The surface this nanobody covers is a largely helical patch, with a loop alongside, on a DUF7793 domain-containing protein from Imperialibacter.

Target sequence: MIENQYIKIWVEDNIMFGYYKVDEVSLEVANHMITTRVEACGEKTYPFLGDVSSVKTITKDARSAFAEGEGIKNMNACALVVGSPVNRLLGNFFLSVSKPTIPTRLFTSQEDALSWLSTFKKEKVD

Starting nanobody: QVQLQESGGGLVQPGGSLRLSCAASGRLLSEYLTSWFRQAPGKEREFVATAFNGDDLTFYADSVQGRFTVSRDNAKNTVYLQMNSLKPEDTAVYYCAILQDDRSGIAKLYWGQGTQVTVSS

The predicted pose of the binder on its target:
Amino acid sequence: MIENQYIKIWVEDNIMFGYYKVDEVSLEVANHMITTRVEACGEKTYPFLGDVSSVKTITKDARSAFAEGEGIKNMNACALVVGSPVNRLLGNFFLSVSKPTIPTRLFTSQEDALSWLSTFKKEKVD
Amino acid sequence: QVQLQESGGGLVQPGGSLRLSCAASGRLLSEYLTSWFRQAPGKEREFVATAFNGDDLTFYADSVQGRFTVSRDNAKNTVYLQMNSLKPEDTAVYYCAILQDDRSGIAKLYWGQGTQVTVSS
Repeated sequence: MIENQYIKIWVEDNIMFGYYKVDEVSLEVANHMITTRVEACGEKTYPFLGDVSSVKTITKDARSAFAEGEGIKNMNACALVVGSPVNRLLGNFFLSVSKPTIPTRLFTSQEDALSWLSTFKKEKVD
Repeated sequence: QVQLQESGGGLVQPGGSLRLSCAASGRLLSEYLTSWFRQAPGKEREFVATAFNGDDLTFYADSVQGRFTVSRDNAKNTVYLQMNSLKPEDTAVYYCAILQDDRSGIAKLYWGQGTQVTVSS
């Protein structure tokens, strides 16, 4: 488990979990979150469950950073758990305009997200 | 900026159906996330549904799940909200909205004019 002021990261049952702790996500904040996640992965690739229920705003350049390059490094699928109406709308907006190149979906329950992610678990982790 | 126009509201009995339309001028709605919101008298505006842009982009509020369906017609540049099994609680002004980044790169909602739906026995 790794936790800083931006994100809490842990692994359970070969799925990586992230809880996004900051409600306003600028590019600087996004880069800290991404660096923390990538460092936690090491050389392994995980299906990722991101709880973004606390996020209220995210800048265009932050969305771009999450959707490509380091933002998806060592991640073969991404489930985003959303809560509030604003949060759901931001998640949908992210998917519509940023179009991550890996399978990415929104969920309102962690249970449904985990069920979907289970189809992306690998026999070995890089 | 895109201009949004809702239509299709009206008075309907409980259990009835209505189809709302959101048409845009100047821009293709297929390039935007389009959402439906509603506002009942004395209440804050609440989310209803996100227009279909892919399976993982469609969302409904719990209160309308299974009764409301979003769809779109790209040839007509129009997004629809099909409302079935209407209840008095669905009475509201319905708005279509798009999310678009402002000049500072912050996503903001741009609203249509709204259309009144009244469900009354």

Every structure and every shift in binding here comes from computation, not experiment. Numbering runs sequentially along each chain, without an antibody scheme. Substitutions are always in the binder, and each variant is compared with the parent sequence, the best design up to that point.

If L99V and G105M were made, would binding to the target suffer? Prediction: Yes, it would. In the parent's CDR3, Leu99 rests against the target's Leu89 and Phe93, and Gly105 forms a backbone hydrogen bond with the target's Lys60. The variant cannot be placed reliably, but valine may reach less well and methionine may crowd the backbone pairing.

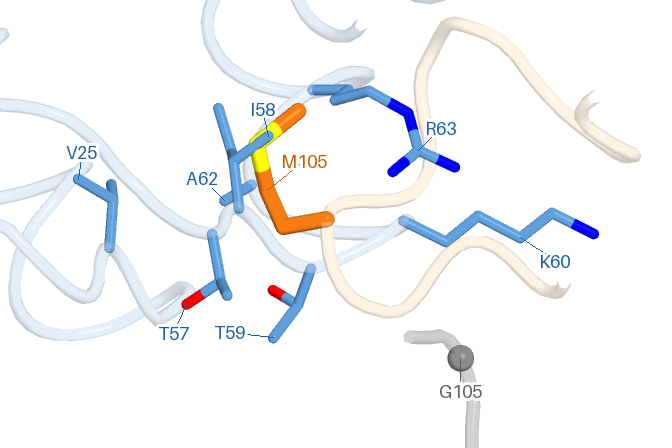
G105M near the target's Thr59, Lys60 and Arg63, with the variant laid onto the parent's pose (old side chain gray, new one orange, target residues blue). Each close-up shows one of several predicted models, with close polar atoms joined by dashes; only those that persist from model to model count as bonds in the text.

Does D101Y with A107D make a stronger binder, a weaker one, or no change? Prediction: A weaker binder. In CDR3, Asp101 forms a salt bridge with the target's Arg63, and both it and Ala107 touch the target's Phe93. No trustworthy pose emerges. Plausibly, the pair removes a useful charge and adds another beside a hydrophobic ring.

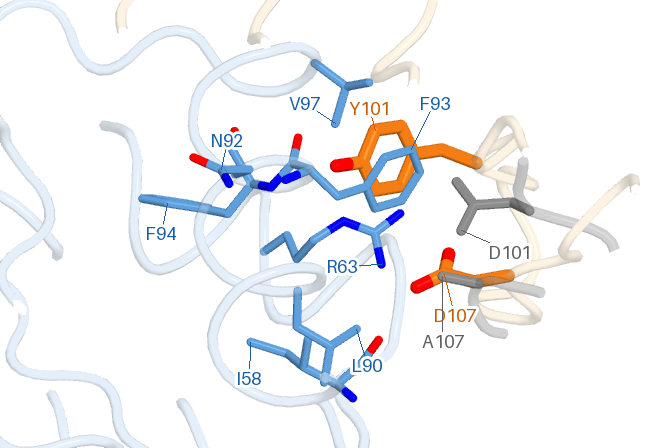
D101Y and A107D, laid onto the parent's pose, near the target's Arg63 and Phe93.

Is binding better after F59R and L99I, or not? Prediction: No, it is worse. Phe59 in CDR2 lies against the target's Arg88, Asn92, Leu106 and Thr108. The new pose is uncertain, but arginine could be repelled by Arg88, and isoleucine's branching may fit position 99 poorly.

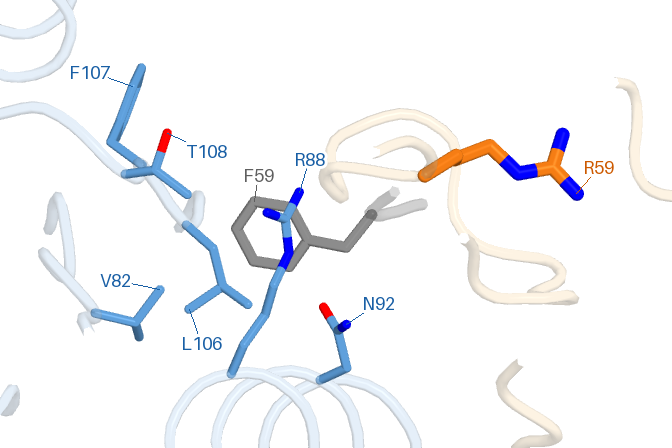
F59R near the target's Arg88, Asn92, Leu106 and Thr108.

Would L33S and S35L, both in CDR1, harm binding? Prediction: Yes, binding would suffer. Leu33 covers the target's Asn92 and Phe93, while Ser35 only grazes the target's Leu89. With no dependable pose, one can only infer that serine gives up hydrophobic cover at 33, or that leucine lacks room at 35.

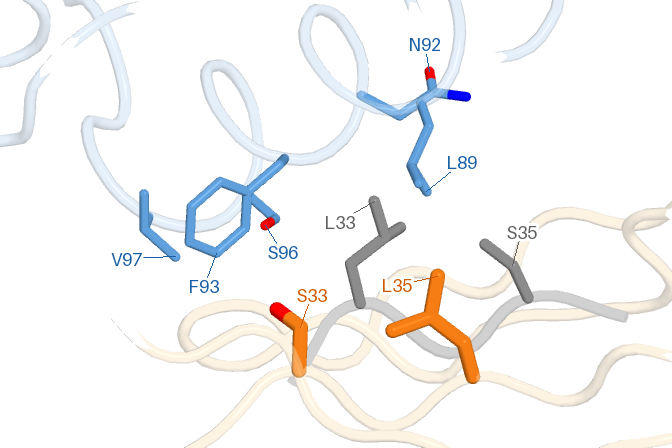
L33S and S35L beside the target's Leu89, Asn92 and Phe93.

Where does the CDR2 pair T50N and D56G belong: stronger, weaker or unchanged? Prediction: Stronger. Thr50 meets the target's Asn92, whereas Asn50 meets its Leu89. Asp56 brushes the target's Arg105, whereas Gly56 brushes its Asn92 and Leu95. The binder's Phe47 gains contact with Leu89 as its Leu109 loses it. Glycine's flexibility may let the loop settle, though neither substitution is tested alone. Both enter the parent sequence.

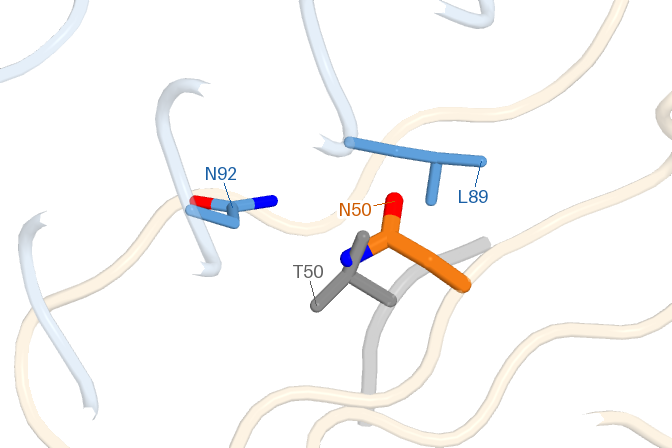
T50N beside the target's Leu89 and Asn92.

Do L29P and D55S improve binding, or not? Prediction: They do. Position 29 in CDR1 has no steady target contact before or after, and Ser55 in CDR2 adds only a faint one with the target's Lys99. Elsewhere, the binder's Glu31, Ser35 and Phe37 gain the target's Val97, Leu89 and Pro85, respectively. The binder loses packing from Phe47 to Pro85 and Phe59 to Arg88, plus Leu57's backbone hydrogen bond to Asn92. This exchange offers no clear explanation. Both substitutions are kept.

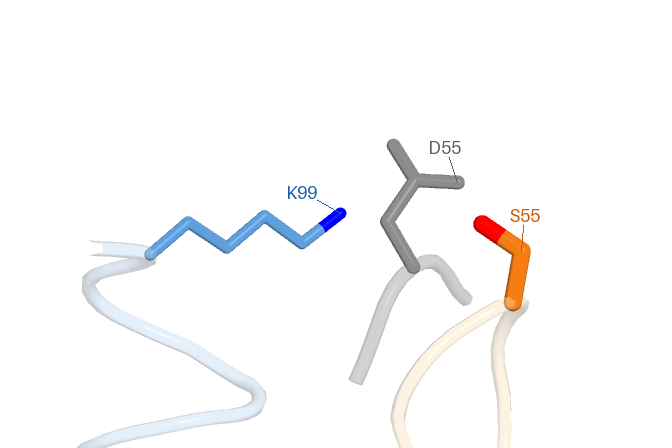
D55S beside the target's Lys99, with the old binder laid onto the new pose.

If E31M and L99F were introduced, would binding suffer? Prediction: Yes, badly. Position 31 in CDR1 still touches the target's Val97, and position 99 still meets its Leu89, Leu90 and Phe93, so contacts do not explain the drop. Valine, isoleucine and phenylalanine at 99 all occur in weaker variants, hinting that leucine's shape matters.

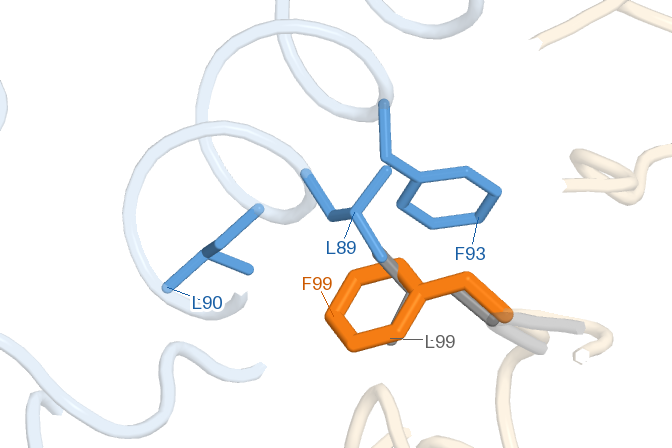
L99F against the target's Leu89, Leu90 and Phe93.

Is the variant with S35E and D101S stronger, weaker or the same? Prediction: Much weaker. In the parent, Ser35 sits against the target's Leu89 and Asp101 pairs with its Arg63. The variant has no reliable pose. Charge beside a leucine and the loss of the salt bridge are both plausible costs.

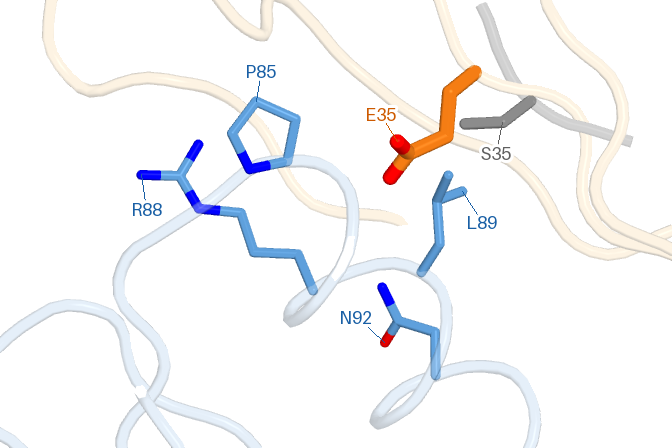
S35E near the target's Pro85, Arg88, Leu89 and Asn92.

Is binding better with S35I and G56Q, or not? Prediction: It is worse. Ile35 keeps serine's contact with the target's Leu89, but Gln56 loses glycine's light touch on the target's Ser96. The binder's Asp101 gains the target's Lys60, while its Phe37, Leu99 and Leu109 lose the target's Pro85, Leu90 and Val86, respectively. Added bulk may push the hydrophobic surfaces apart.

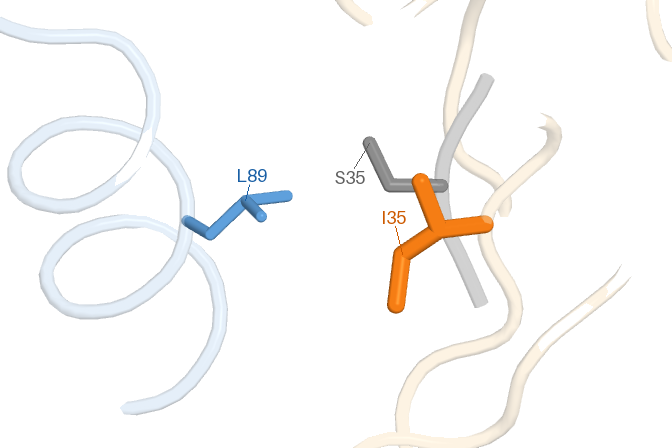
S35I against the target's Leu89.

Would binding suffer from F59L and L109I? Prediction: No, it would improve. Leu59 touches the target's Asn92 more lightly than phenylalanine does, and Ile109 in CDR3 keeps leucine's contacts with the target's Val86 and Leu89. The binder's Ala107 trades packing on the target's Phe93 for a backbone hydrogen bond to its Thr57. Framework residues Phe37 and Trp111 gain the target's Arg88 and Pro85, while the binder's Ser35 and Phe47 ease off Leu89. The interface seems to reseat favorably, and both substitutions carry forward.

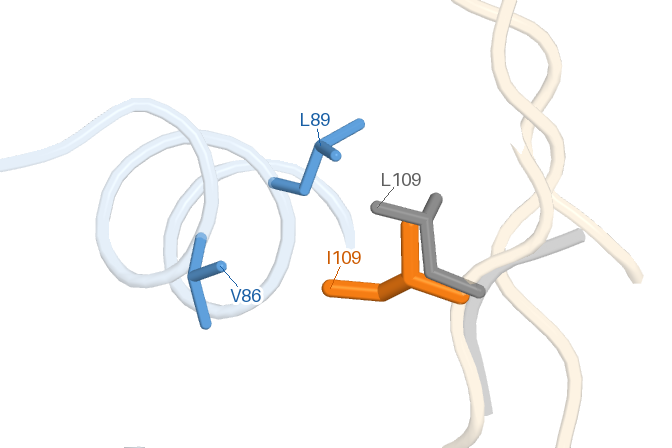
L109I against the target's Val86 and Leu89.

How should S35D with S55L be sorted: stronger, weaker or unchanged? Prediction: Far weaker. The parent's Ser35 and Ser55 only skim the target's Leu89 and Lys99, and the variant's placement is doubtful. Hydrophobic and acidic replacements at 35 both occur in weaker variants, suggesting that a small, neutral residue suits it.

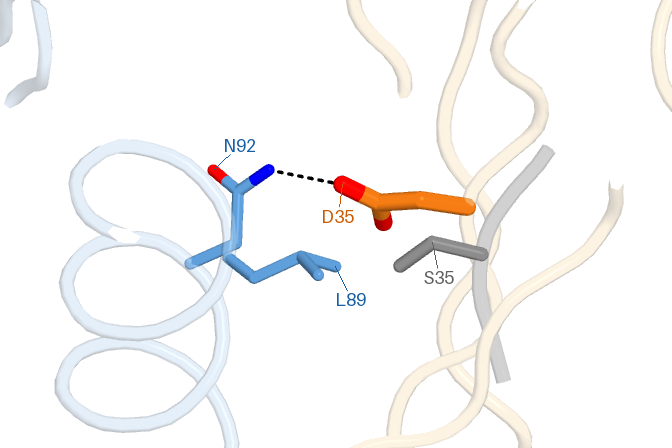
S35D near the target's Leu89 and Asn92.

Is binding better after L59Y and D101N, or not? Prediction: No, it is far worse. Leu59 has only a glancing contact with the target's Asn92, while Asp101 holds the salt bridge to its Arg63. No convincing pose is found. Asparagine keeps aspartate's size but lacks its charge, a likely cost, although tyrosine may contribute.

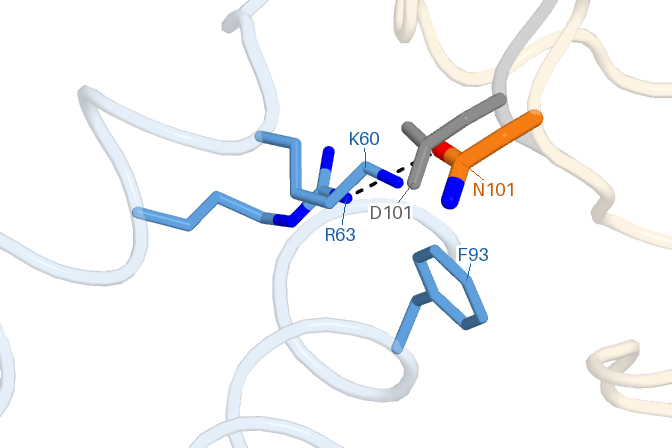
D101N near the target's Lys60, Arg63 and Phe93.

If L59T and G105A were made, would binding suffer? Prediction: Yes, severely. Thr59 loses leucine's slight contact with the target's Asn92, while Ala105 preserves the backbone hydrogen bond to the target's Lys60. So small a change in contacts leaves the drop unexplained, though even a methyl group might strain a backbone suited to glycine.

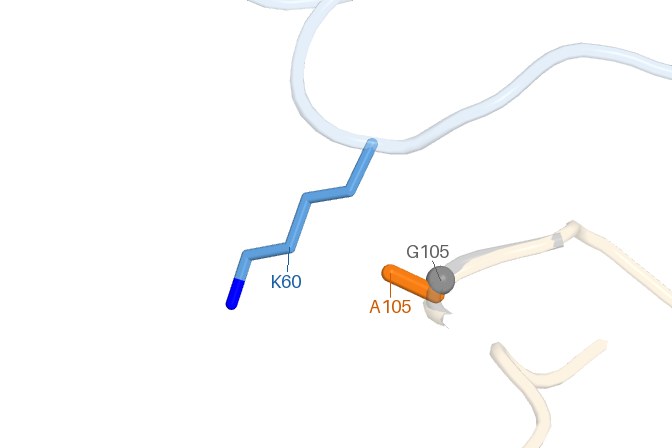
G105A beside the target's Lys60.

Do L59I and I109P give a stronger binder, a weaker one, or no change? Prediction: A much weaker binder. Ile59 grazes the target's Asn92 as leucine does, but Pro109 nearly loses isoleucine's contacts with the target's Val86 and Leu89. The binder's Phe52 leaves the target's Phe93, and Ala107 loses its hydrogen bond to the target's Thr57. Short, rigid proline may both reach less far and distort CDR3.

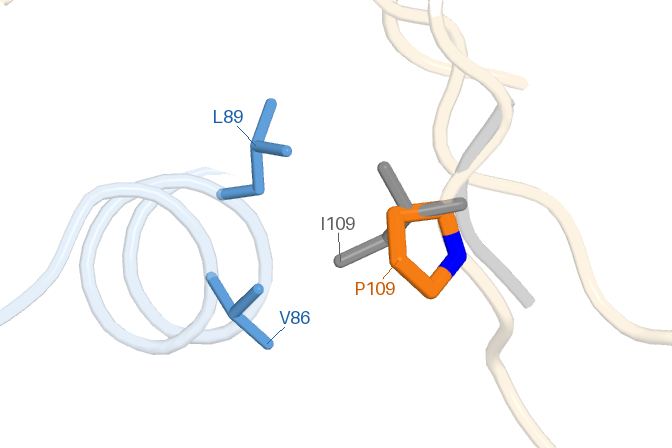
I109P beside the target's Val86 and Leu89.

Do F52Y and G105E make binding better, or not? Prediction: They make it much worse. In the parent, Phe52 in CDR2 nestles against the target's Phe93, Ser96 and Val97, and Gly105 pairs with the backbone of its Lys60. The variant's pose is unresolved. The added hydroxyl may fit poorly, or position 105 may have no room for a side chain.

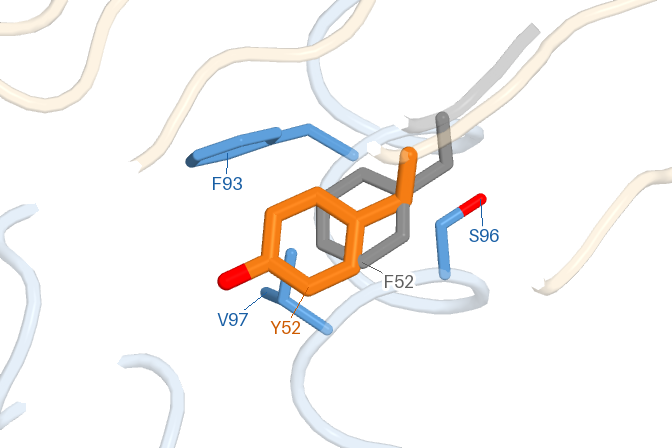
F52Y near the target's Phe93, Ser96 and Val97.

Would D101N with I109T hurt binding? Prediction: Yes, greatly. The pair removes the charge facing the target's Arg63 and puts a smaller, polar residue where Ile109 covers the target's Val86 and Leu89. Either could be responsible, and there is no reliable pose to consult.

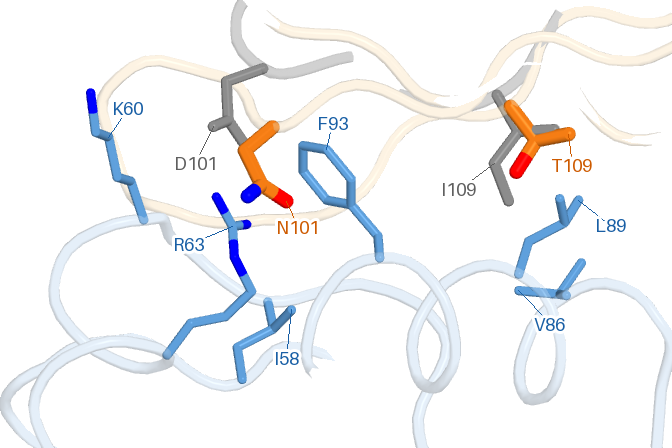
D101N and I109T, laid onto the parent's pose, near the target's Arg63, Val86 and Leu89.

Which describes L59W with D101N: stronger, weaker or unchanged? Prediction: Weaker, by a wide margin. A large ring replaces the leucine brushing the target's Asn92, the acid facing its Arg63 is gone, and the pose is uncertain. D101N fares badly with different partners, which points toward the salt bridge without isolating it.

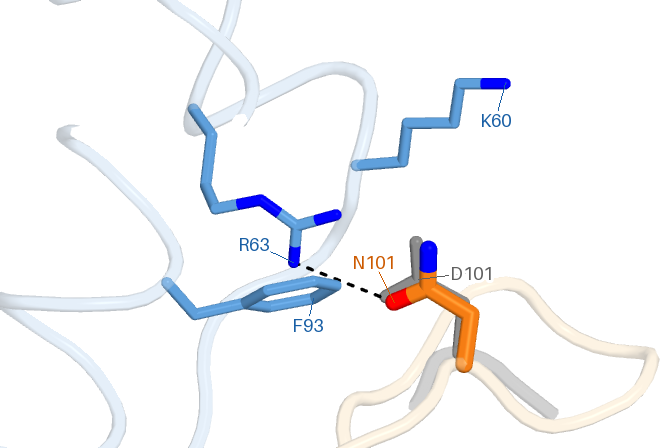
D101N beside the target's Lys60, Arg63 and Phe93.

Is binding better after G54P and I106V, or not? Prediction: Better, yes. Position 54 in CDR2 makes no lasting target contact either way, and Val106 in CDR3 skims the target's Thr57, Ile58 and Thr59, as isoleucine does. The binder's Phe37 loses the target's Arg88. The contacts do not account for the gain, though proline might stiffen CDR2 helpfully. Both substitutions are kept.

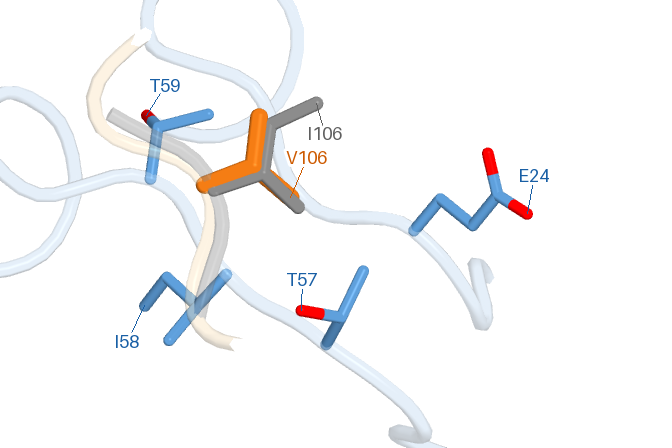
I106V near the target's Thr57, Ile58 and Thr59.

This variant is the best overall, carrying L29P, T50N, G54P, D55S, D56G, F59L, I106V and L109I. It is predicted to bind far better than the starting nanobody, and its interface is modelled with confidence.

Final sequence: QVQLQESGGGLVQPGGSLRLSCAASGRLPSEYLTSWFRQAPGKEREFVANAFNPSGLTLYADSVQGRFTVSRDNAKNTVYLQMNSLKPEDTAVYYCAILQDDRSGVAKIYWGQGTQVTVSS

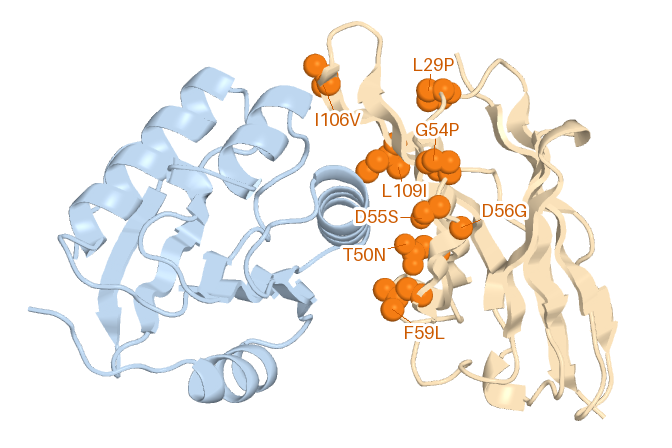
The final complex, with the target pale blue, the binder pale orange and side chains that differ from the start as orange spheres.

The predictions favor hydrophobic cover for the target's helical patch around Leu89 and Phe93, extending to Pro85, Val86, Leu90 and Val97. The binder supplies it through Leu33, Phe52, Leu99 and Ile109, together with framework Phe37 and Trp111, while its Phe47 rests against the target's Arg88. Alongside, they favor aspartate at binder position 101 for the target's Arg63, and backbone hydrogen bonds from Gly105 to the target's Lys60 and from Ala107 to its Thr57 and Ile58.

Because substitutions come in pairs, individual preferences remain inferences. The predictions favor keeping serine at binder position 35, glycine at 105 and leucine at 59 and 99. They disfavor neutralizing Asp101, placing acids beside the hydrophobic patch, and putting proline or threonine at 109. Their gains come with modest changes around the main contacts, mostly in CDR2.